Nanobody mutations at the interface with a Eubacteriales DNA-binding protein

The target was a DNA-binding protein from Eubacteriales, with the sequence: MQRIRTIDKAYDELKAKDPETAISRHLVRQMVKQGVVPSLPSGNKRLVDVDVLEERIRKIVTGGTIE

The starting binder was a nanobody, numbered sequentially along its chain: QVQLQESGGGLVQAGGSLRLSCAASGSISNIFYTGWYRQAPGKEREFVAGIFIDGTTIYADSVKGRFTISRDNAKNTVYLQMNSLKPEDTAVYYCAVLLATGGYYTSEDALPYYYWGQGTQVTVSS

All structures and outcomes below were computed rather than measured, with each design judged at its predicted interface.

Design 1. The binder was altered by Y105W, in CDR3. Its predicted grip stayed level with that of the template, the best design so far. Tyr105 had rested on target Gly35, and the larger indole also covered Val36, Val37, Pro38 and Arg56, keeping a backbone hydrogen bond with Ser39. Binder Thr101 lost a hydrogen bond to target Gly35, perhaps offsetting the added surface. The mutation was not kept.

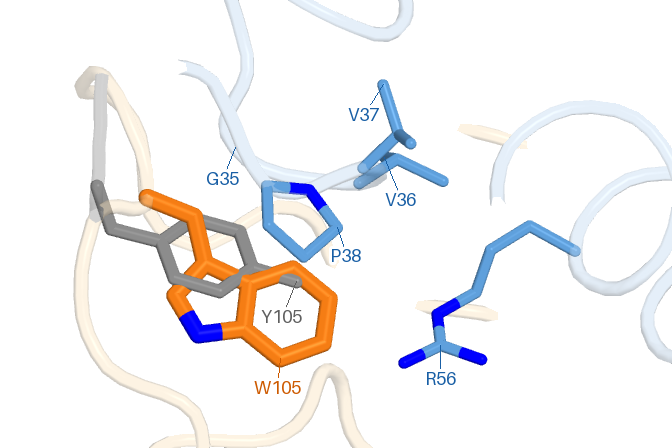
Y105W beside target Gly35 to Pro38 and Arg56, with the old side chain gray, the new one orange and target residues blue. These views use one predicted model apiece and draw its polar contacts as dashes; the text goes by what most predictions agree on, which may be fewer bonds.

Design 2. The G103E variant was predicted to engage the target as strongly as the template did. Gly103, in CDR3, had shared a backbone hydrogen bond with target Gly35, which glutamate only grazed. Binder Thr101 also lost its bond to Gly35, suggesting that these bonds were dispensable. The template stood.

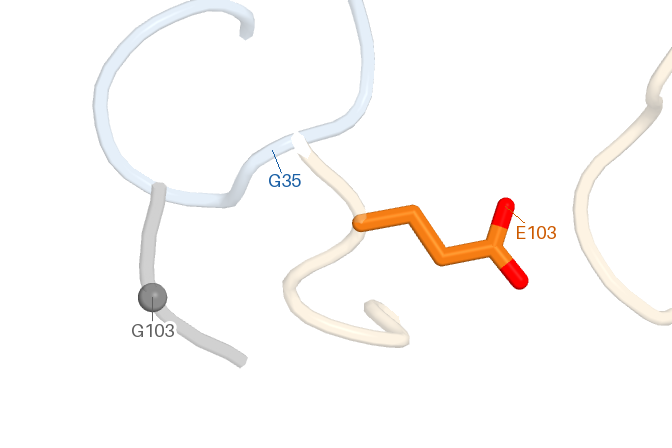
G103E near target Gly35, with the old binder laid onto the new pose.

Design 3. Checked in silico, I58V in CDR2 looked like an even trade. Ile58 had packed against target Val61, whereas valine, one carbon shorter, only brushed Val61 and Ala22. The smaller hydrophobic residue was tolerated but not adopted.

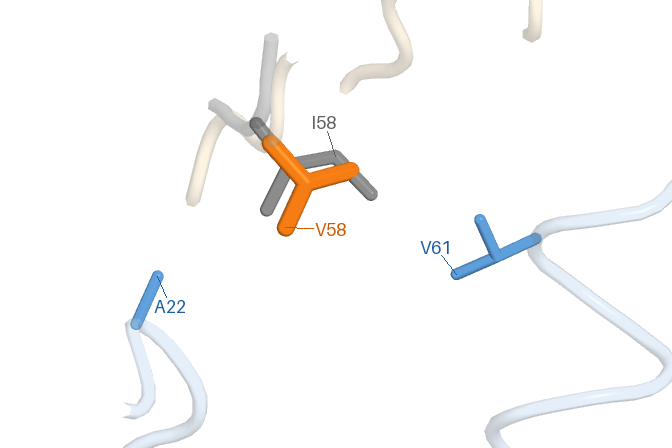
I58V with target Ala22 and Val61.

Design 4. The binder was altered by D54R, in CDR2, and its predicted grip was greatly loosened. Asp54 had lain against target His26 and Leu27. With arginine, no reliable binding pose emerged. A long cationic side chain may have been hard to accommodate against this helix.

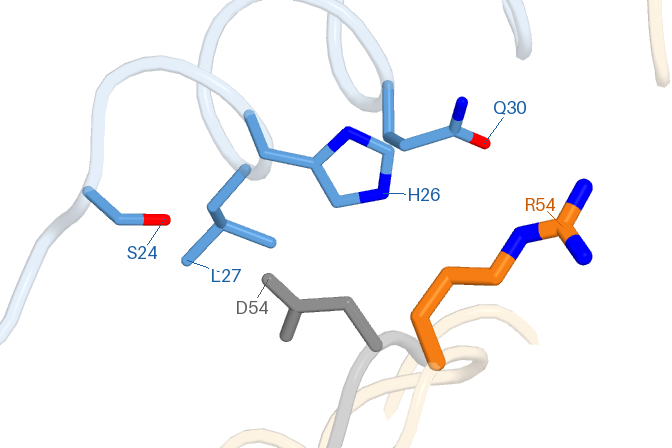
D54R with target Ser24, His26, Leu27 and Gln30.

Design 5. The F32L variant engaged the target less strongly in the model than the template did. Phe32, in CDR1, had spanned target Leu27, Gln30, Met31, Gln34 and Val36, and leucine reached only Val36. Binder Asp54 gained a hydrogen bond to target Ser24, while binder Thr101 lost its bond to Gly35. Hydrophobicity alone apparently could not replace the broad ring.

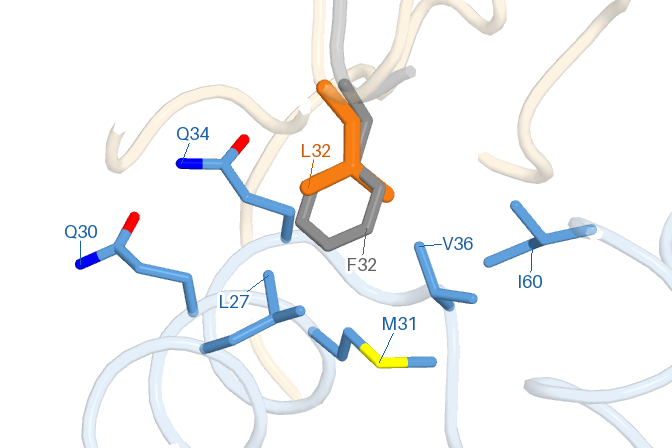
F32L among target Leu27, Gln30, Met31, Gln34 and Val36.

Design 6. Tested computationally, Y113K in CDR3 made little difference. Tyr113 had only skimmed target Ile66, and lysine found no lasting contact. The position seemed peripheral, and the template was retained.

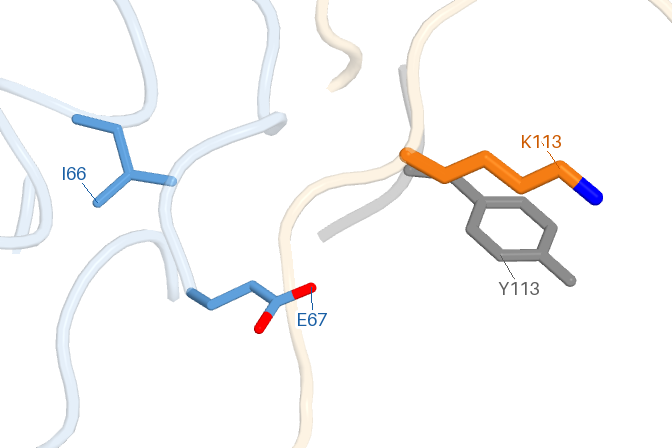
Y113K near target Ile66 and Glu67.

Design 7. The binder was altered by D54N, L111T and Y113N, which left its predicted grip about as it was. Asn54, similar in size to aspartate, touched target Ser24, His26, Leu27 and Gln30 lightly. In CDR3, Thr111 exchanged leucine's faint contacts with target Arg56 and Glu67 for one with Lys59, and Asn113 lost touch with Ile66. Mostly marginal contacts had changed, and none of these mutations was kept.

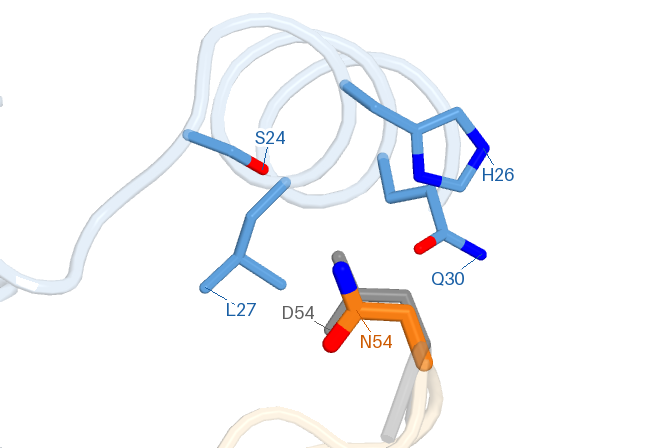
D54N with target Ser24, His26, Leu27 and Gln30.

Design 8. The variant carrying F32H, D54T and G102T was predicted to engage the target far less strongly than the template did. It had no dependable pose. Histidine made the ring against target Leu27 and Met31 more polar, and threonine added branching both beside target His26 and at binder Gly102, whose backbone had bonded to target Gln34. Any of these could have contributed.

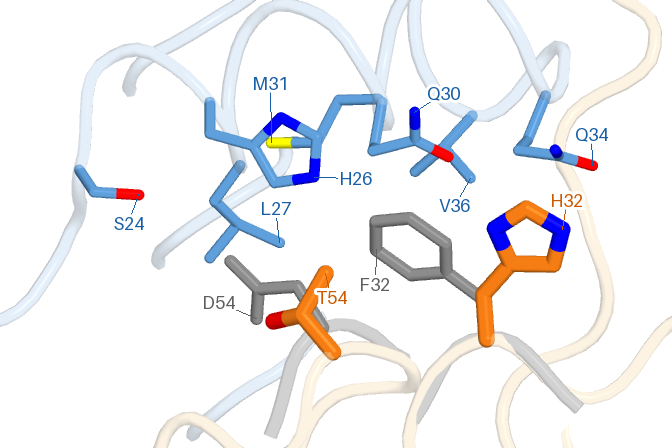
F32H and D54T near target His26, Leu27, Met31 and Val36, with the variant laid onto the earlier design's pose.

Design 9. Checked in silico, F32T, T101G and G103Y together looked like a severe downgrade. The complex could not be modelled with confidence. The set removed the Phe32 ring and altered two CDR3 residues that had hydrogen-bonded to the backbone of target Gln34 and Gly35. Losing the ring had been costly in design 5, but its share here was unresolved.

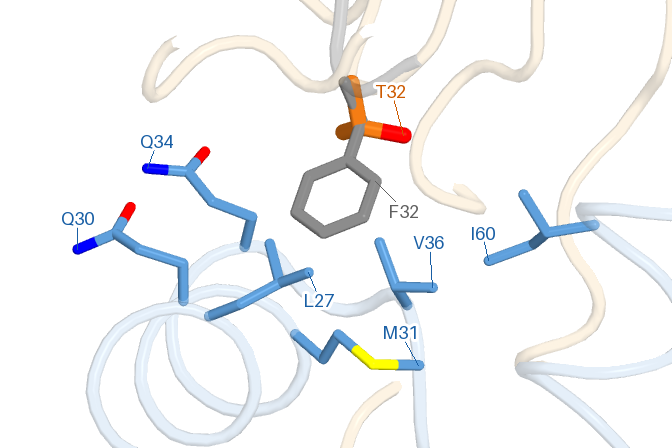
F32T near target Leu27, Met31, Gln34 and Val36, with the variant laid onto the earlier design's pose.

Design 10. The binder was altered by G102T, E108R and Y114D, all in CDR3. Its predicted grip was sharply weakened, leaving no credible pose. Tyr114 had packed against target Ile60, Gly63 and Ile66 and bonded to the Ile60 backbone, a role poorly suited to a short acid. Glu108 had lain near target Arg56, which might repel arginine, and Gly102 had bonded to target Gln34. These effects could not be separated.

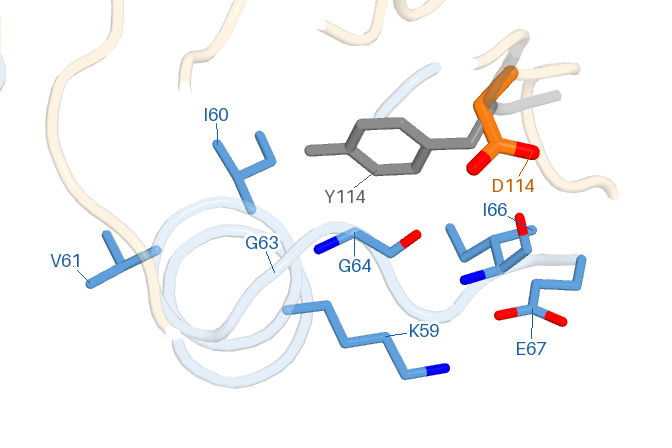
Y114D near target Ile60, Gly63 and Ile66.

Design 11. The variant with D54G, A100D and P112N engaged the target far less strongly than the template in the calculation. No trustworthy pose was found. Glycine removed the side chain against target His26 and Leu27, aspartate put a charge where Ala100 had met target Gln34, and asparagine probably loosened CDR3 near target Val36. No single cause could be assigned.

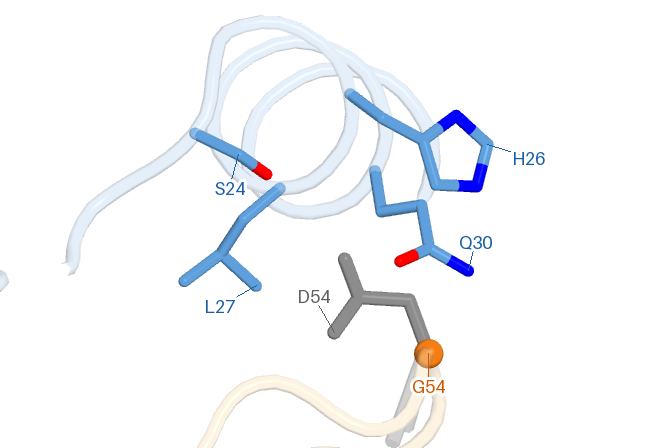
D54G with target Ser24, His26, Leu27 and Gln30.

Design 12. Modelled together, I53F, I58V and Y105W looked like an upgrade. In CDR2, Ile53 had scarcely reached target Gln30, whereas Phe53 packed against both Leu27 and Gln30. Val58 held target Val61, and Trp105 covered Gly35 to Pro38 and Arg56. Binder Tyr33 gained packing and a hydrogen bond to the backbone of target Val61, and binder Phe52 reached Met31, although Asp54 lost its packing and Thr101 its bond to target Gly35. I58V and Y105W had each been neutral alone, which pointed to Phe53 or to cooperation among the mutations. This design became the template.

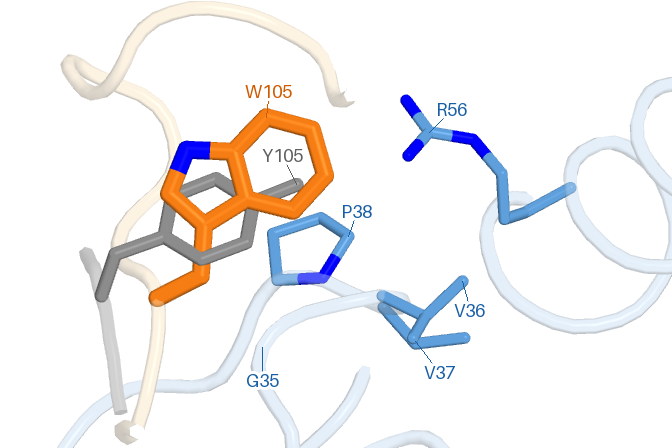
Y105W with target Gly35 to Pro38 and Arg56.

Design 13. The binder was altered by V58K, and its predicted grip was loosened. Lysine still lay against target Val61, and binder Phe53 gained His26. However, binder Phe52 lost target Ile23 and Met31, and binder Thr56 lost Leu27. A long charged residue, where isoleucine and valine had both served, seemed to unsettle the packing of CDR2.

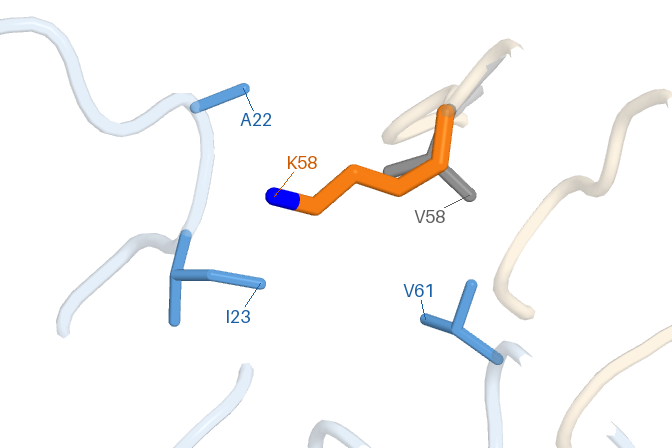
V58K with target Ala22, Ile23 and Val61.

Design 14. The T56I variant was predicted to engage the target less strongly than the template did. Isoleucine kept threonine's contacts with target Ala22 and Leu27 and added Ser24, while binder Phe53 and Asp54 reached His26. Yet binder Phe52 again lost target Ile23 and Met31, suggesting that its hydrophobic packing mattered more than the new contacts.

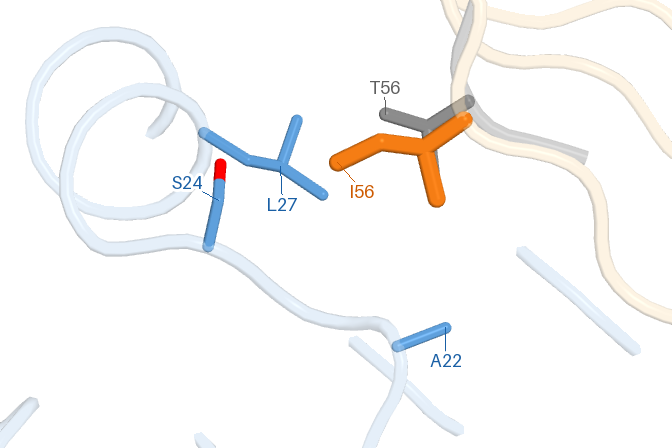
T56I with target Ala22, Ser24 and Leu27.

Design 15. Checked in silico, L111E looked like an improvement. Leu111 had made only glancing contact with target Arg56, and glutamate had no steady partner, although binder Leu98 gained target Val36. The contacts did not readily explain the gain. An acid may have suited an exposed site near the basic Arg56, but no salt bridge appeared. The mutation joined the template.

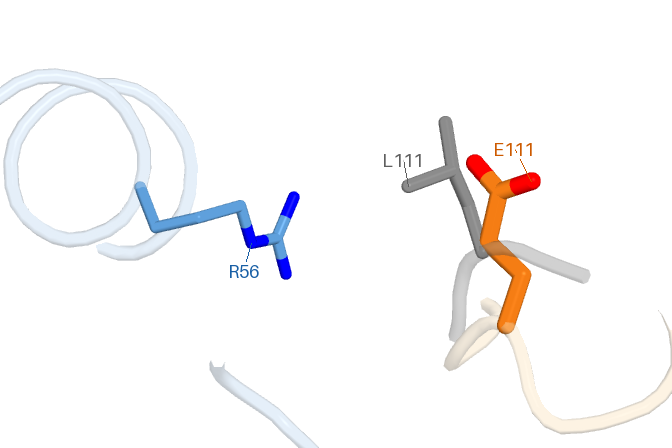
L111E near target Arg56.

Design 16. The binder was altered by Y33F, F53I and W105Y, and its predicted grip slackened greatly. Phe33 still packed on target Ile60 and Val61 but, lacking a hydroxyl, lost the bond to the Val61 backbone. Ile53 gave up target Leu27 and Gln30, and Tyr105 packed only on Gly35 and Pro38, though it made a backbone bond with Ser39. Binder Arg45, Phe52 and Leu98 also lost contacts. With several patches weakened at once, the blame could not be divided.

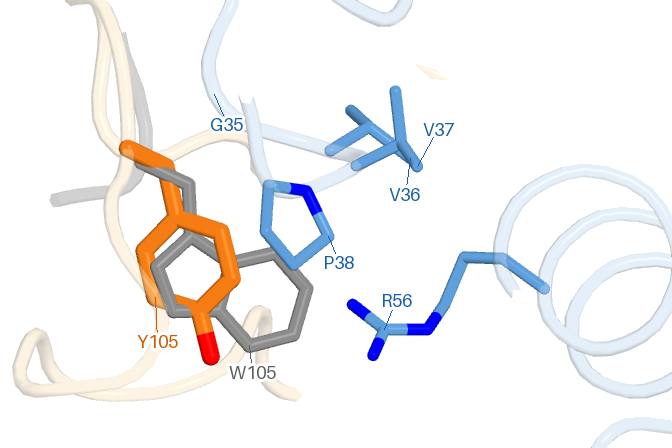
W105Y with target Gly35 to Pro38 and Arg56.

Design 17. The D54Y variant engaged the target far less strongly in the model than the template did. Tyrosine packed against target His26 and Leu27, which aspartate by now only brushed. Elsewhere, binder Tyr33 and Tyr37 both lost their hydrogen bonds to the backbone of target Val61, and new bonds to Ile60 and Lys59 evidently did not compensate. Bulk at position 54 may have shifted the binder, a reading consistent with the harm from arginine and the tolerance of asparagine.

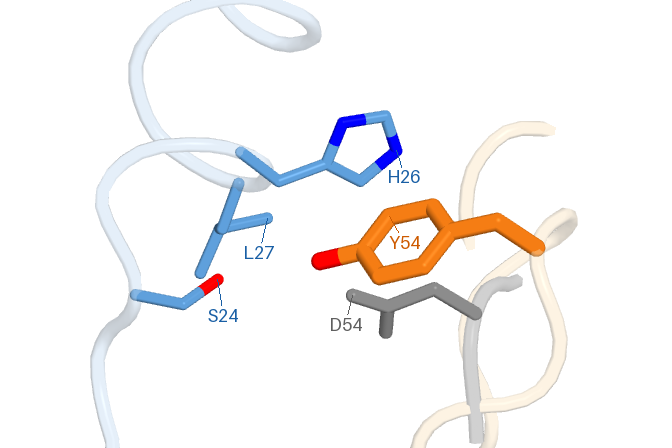
D54Y with target Ser24, His26 and Leu27.

Design 18. Tested computationally, Y33M in CDR1 looked like a major setback. Methionine kept target Ile60 but lost both the packing and the hydrogen bond at Val61. Binder Tyr37 traded its bonds to target Val61 and Gly63 for one to Ile60, and binder Phe52 lost Met31. A rigid ring bearing a hydrogen-bond donor seemed necessary to hold this arrangement.

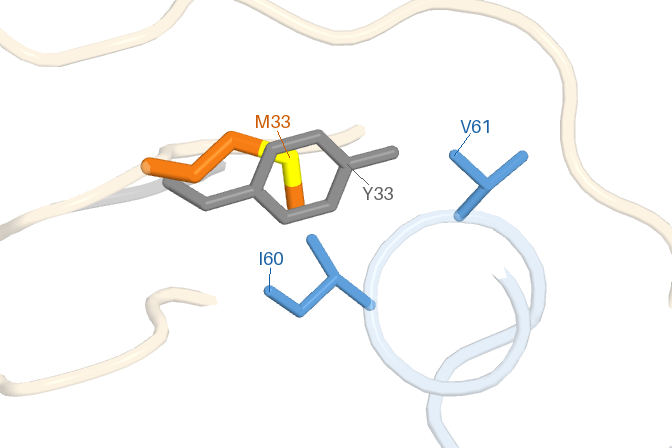
Y33M with target Ile60 and Val61.

Design 19. The binder was altered by W105Y alone, and its predicted grip was loosened. Tyrosine kept target Gly35 and Pro38 and made a backbone bond with Ser39, but surrendered Val36, Val37 and Arg56. Binder Leu98 also lost target Val36. Tryptophan, neutral in the starting binder, was therefore favored in this template, so its value apparently depended on the other mutations.

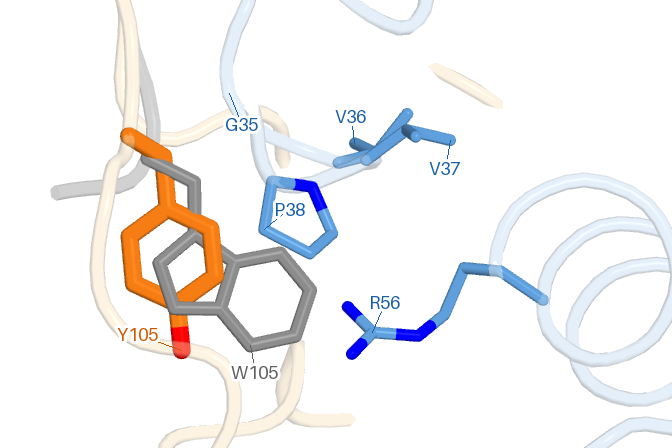
W105Y beside target Gly35 to Pro38 and Arg56.

The best binder overall was design 15, which carried I53F, I58V, Y105W and L111E. It had a confidently modelled interface and was predicted to bind far better than the starting nanobody.

Its sequence was: QVQLQESGGGLVQAGGSLRLSCAASGSISNIFYTGWYRQAPGKEREFVAGIFFDGTTVYADSVKGRFTISRDNAKNTVYLQMNSLKPEDTAVYYCAVLLATGGYWTSEDAEPYYYWGQGTQVTVSS

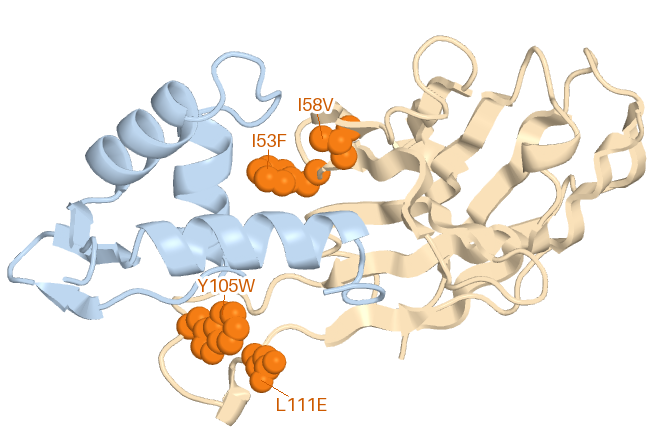
The final complex, with the target pale blue, the binder pale orange and side chains that differ from the start as orange spheres.

The predictions favored aromatic cover over the target's hydrophobic patches. Binder Phe32, Phe52 and Phe53 gathered around target Leu27, with Phe32 and Phe52 also reaching Met31. Around target Ile60 to Gly63, binder Tyr33, Tyr37 and Tyr114 combined packing with hydrogen bonds to the backbone, although only Tyr33 was probed alone. Along target Gln34 to Pro38, binder residues 101 to 103 supplied backbone hydrogen bonds, and a broad indole at 105 was preferred once the other mutations were present.

At the margins, the predictions favored a small polar residue at binder position 54, threonine at 56, a compact hydrophobic residue at 58 and glutamate at 111, while 113 was permissive. They disfavored bulk at 54, lysine at 58, loss of the rings at 32 and 33, and added contacts that came at the expense of Phe52 packing or the hydrogen bonds to target Val61.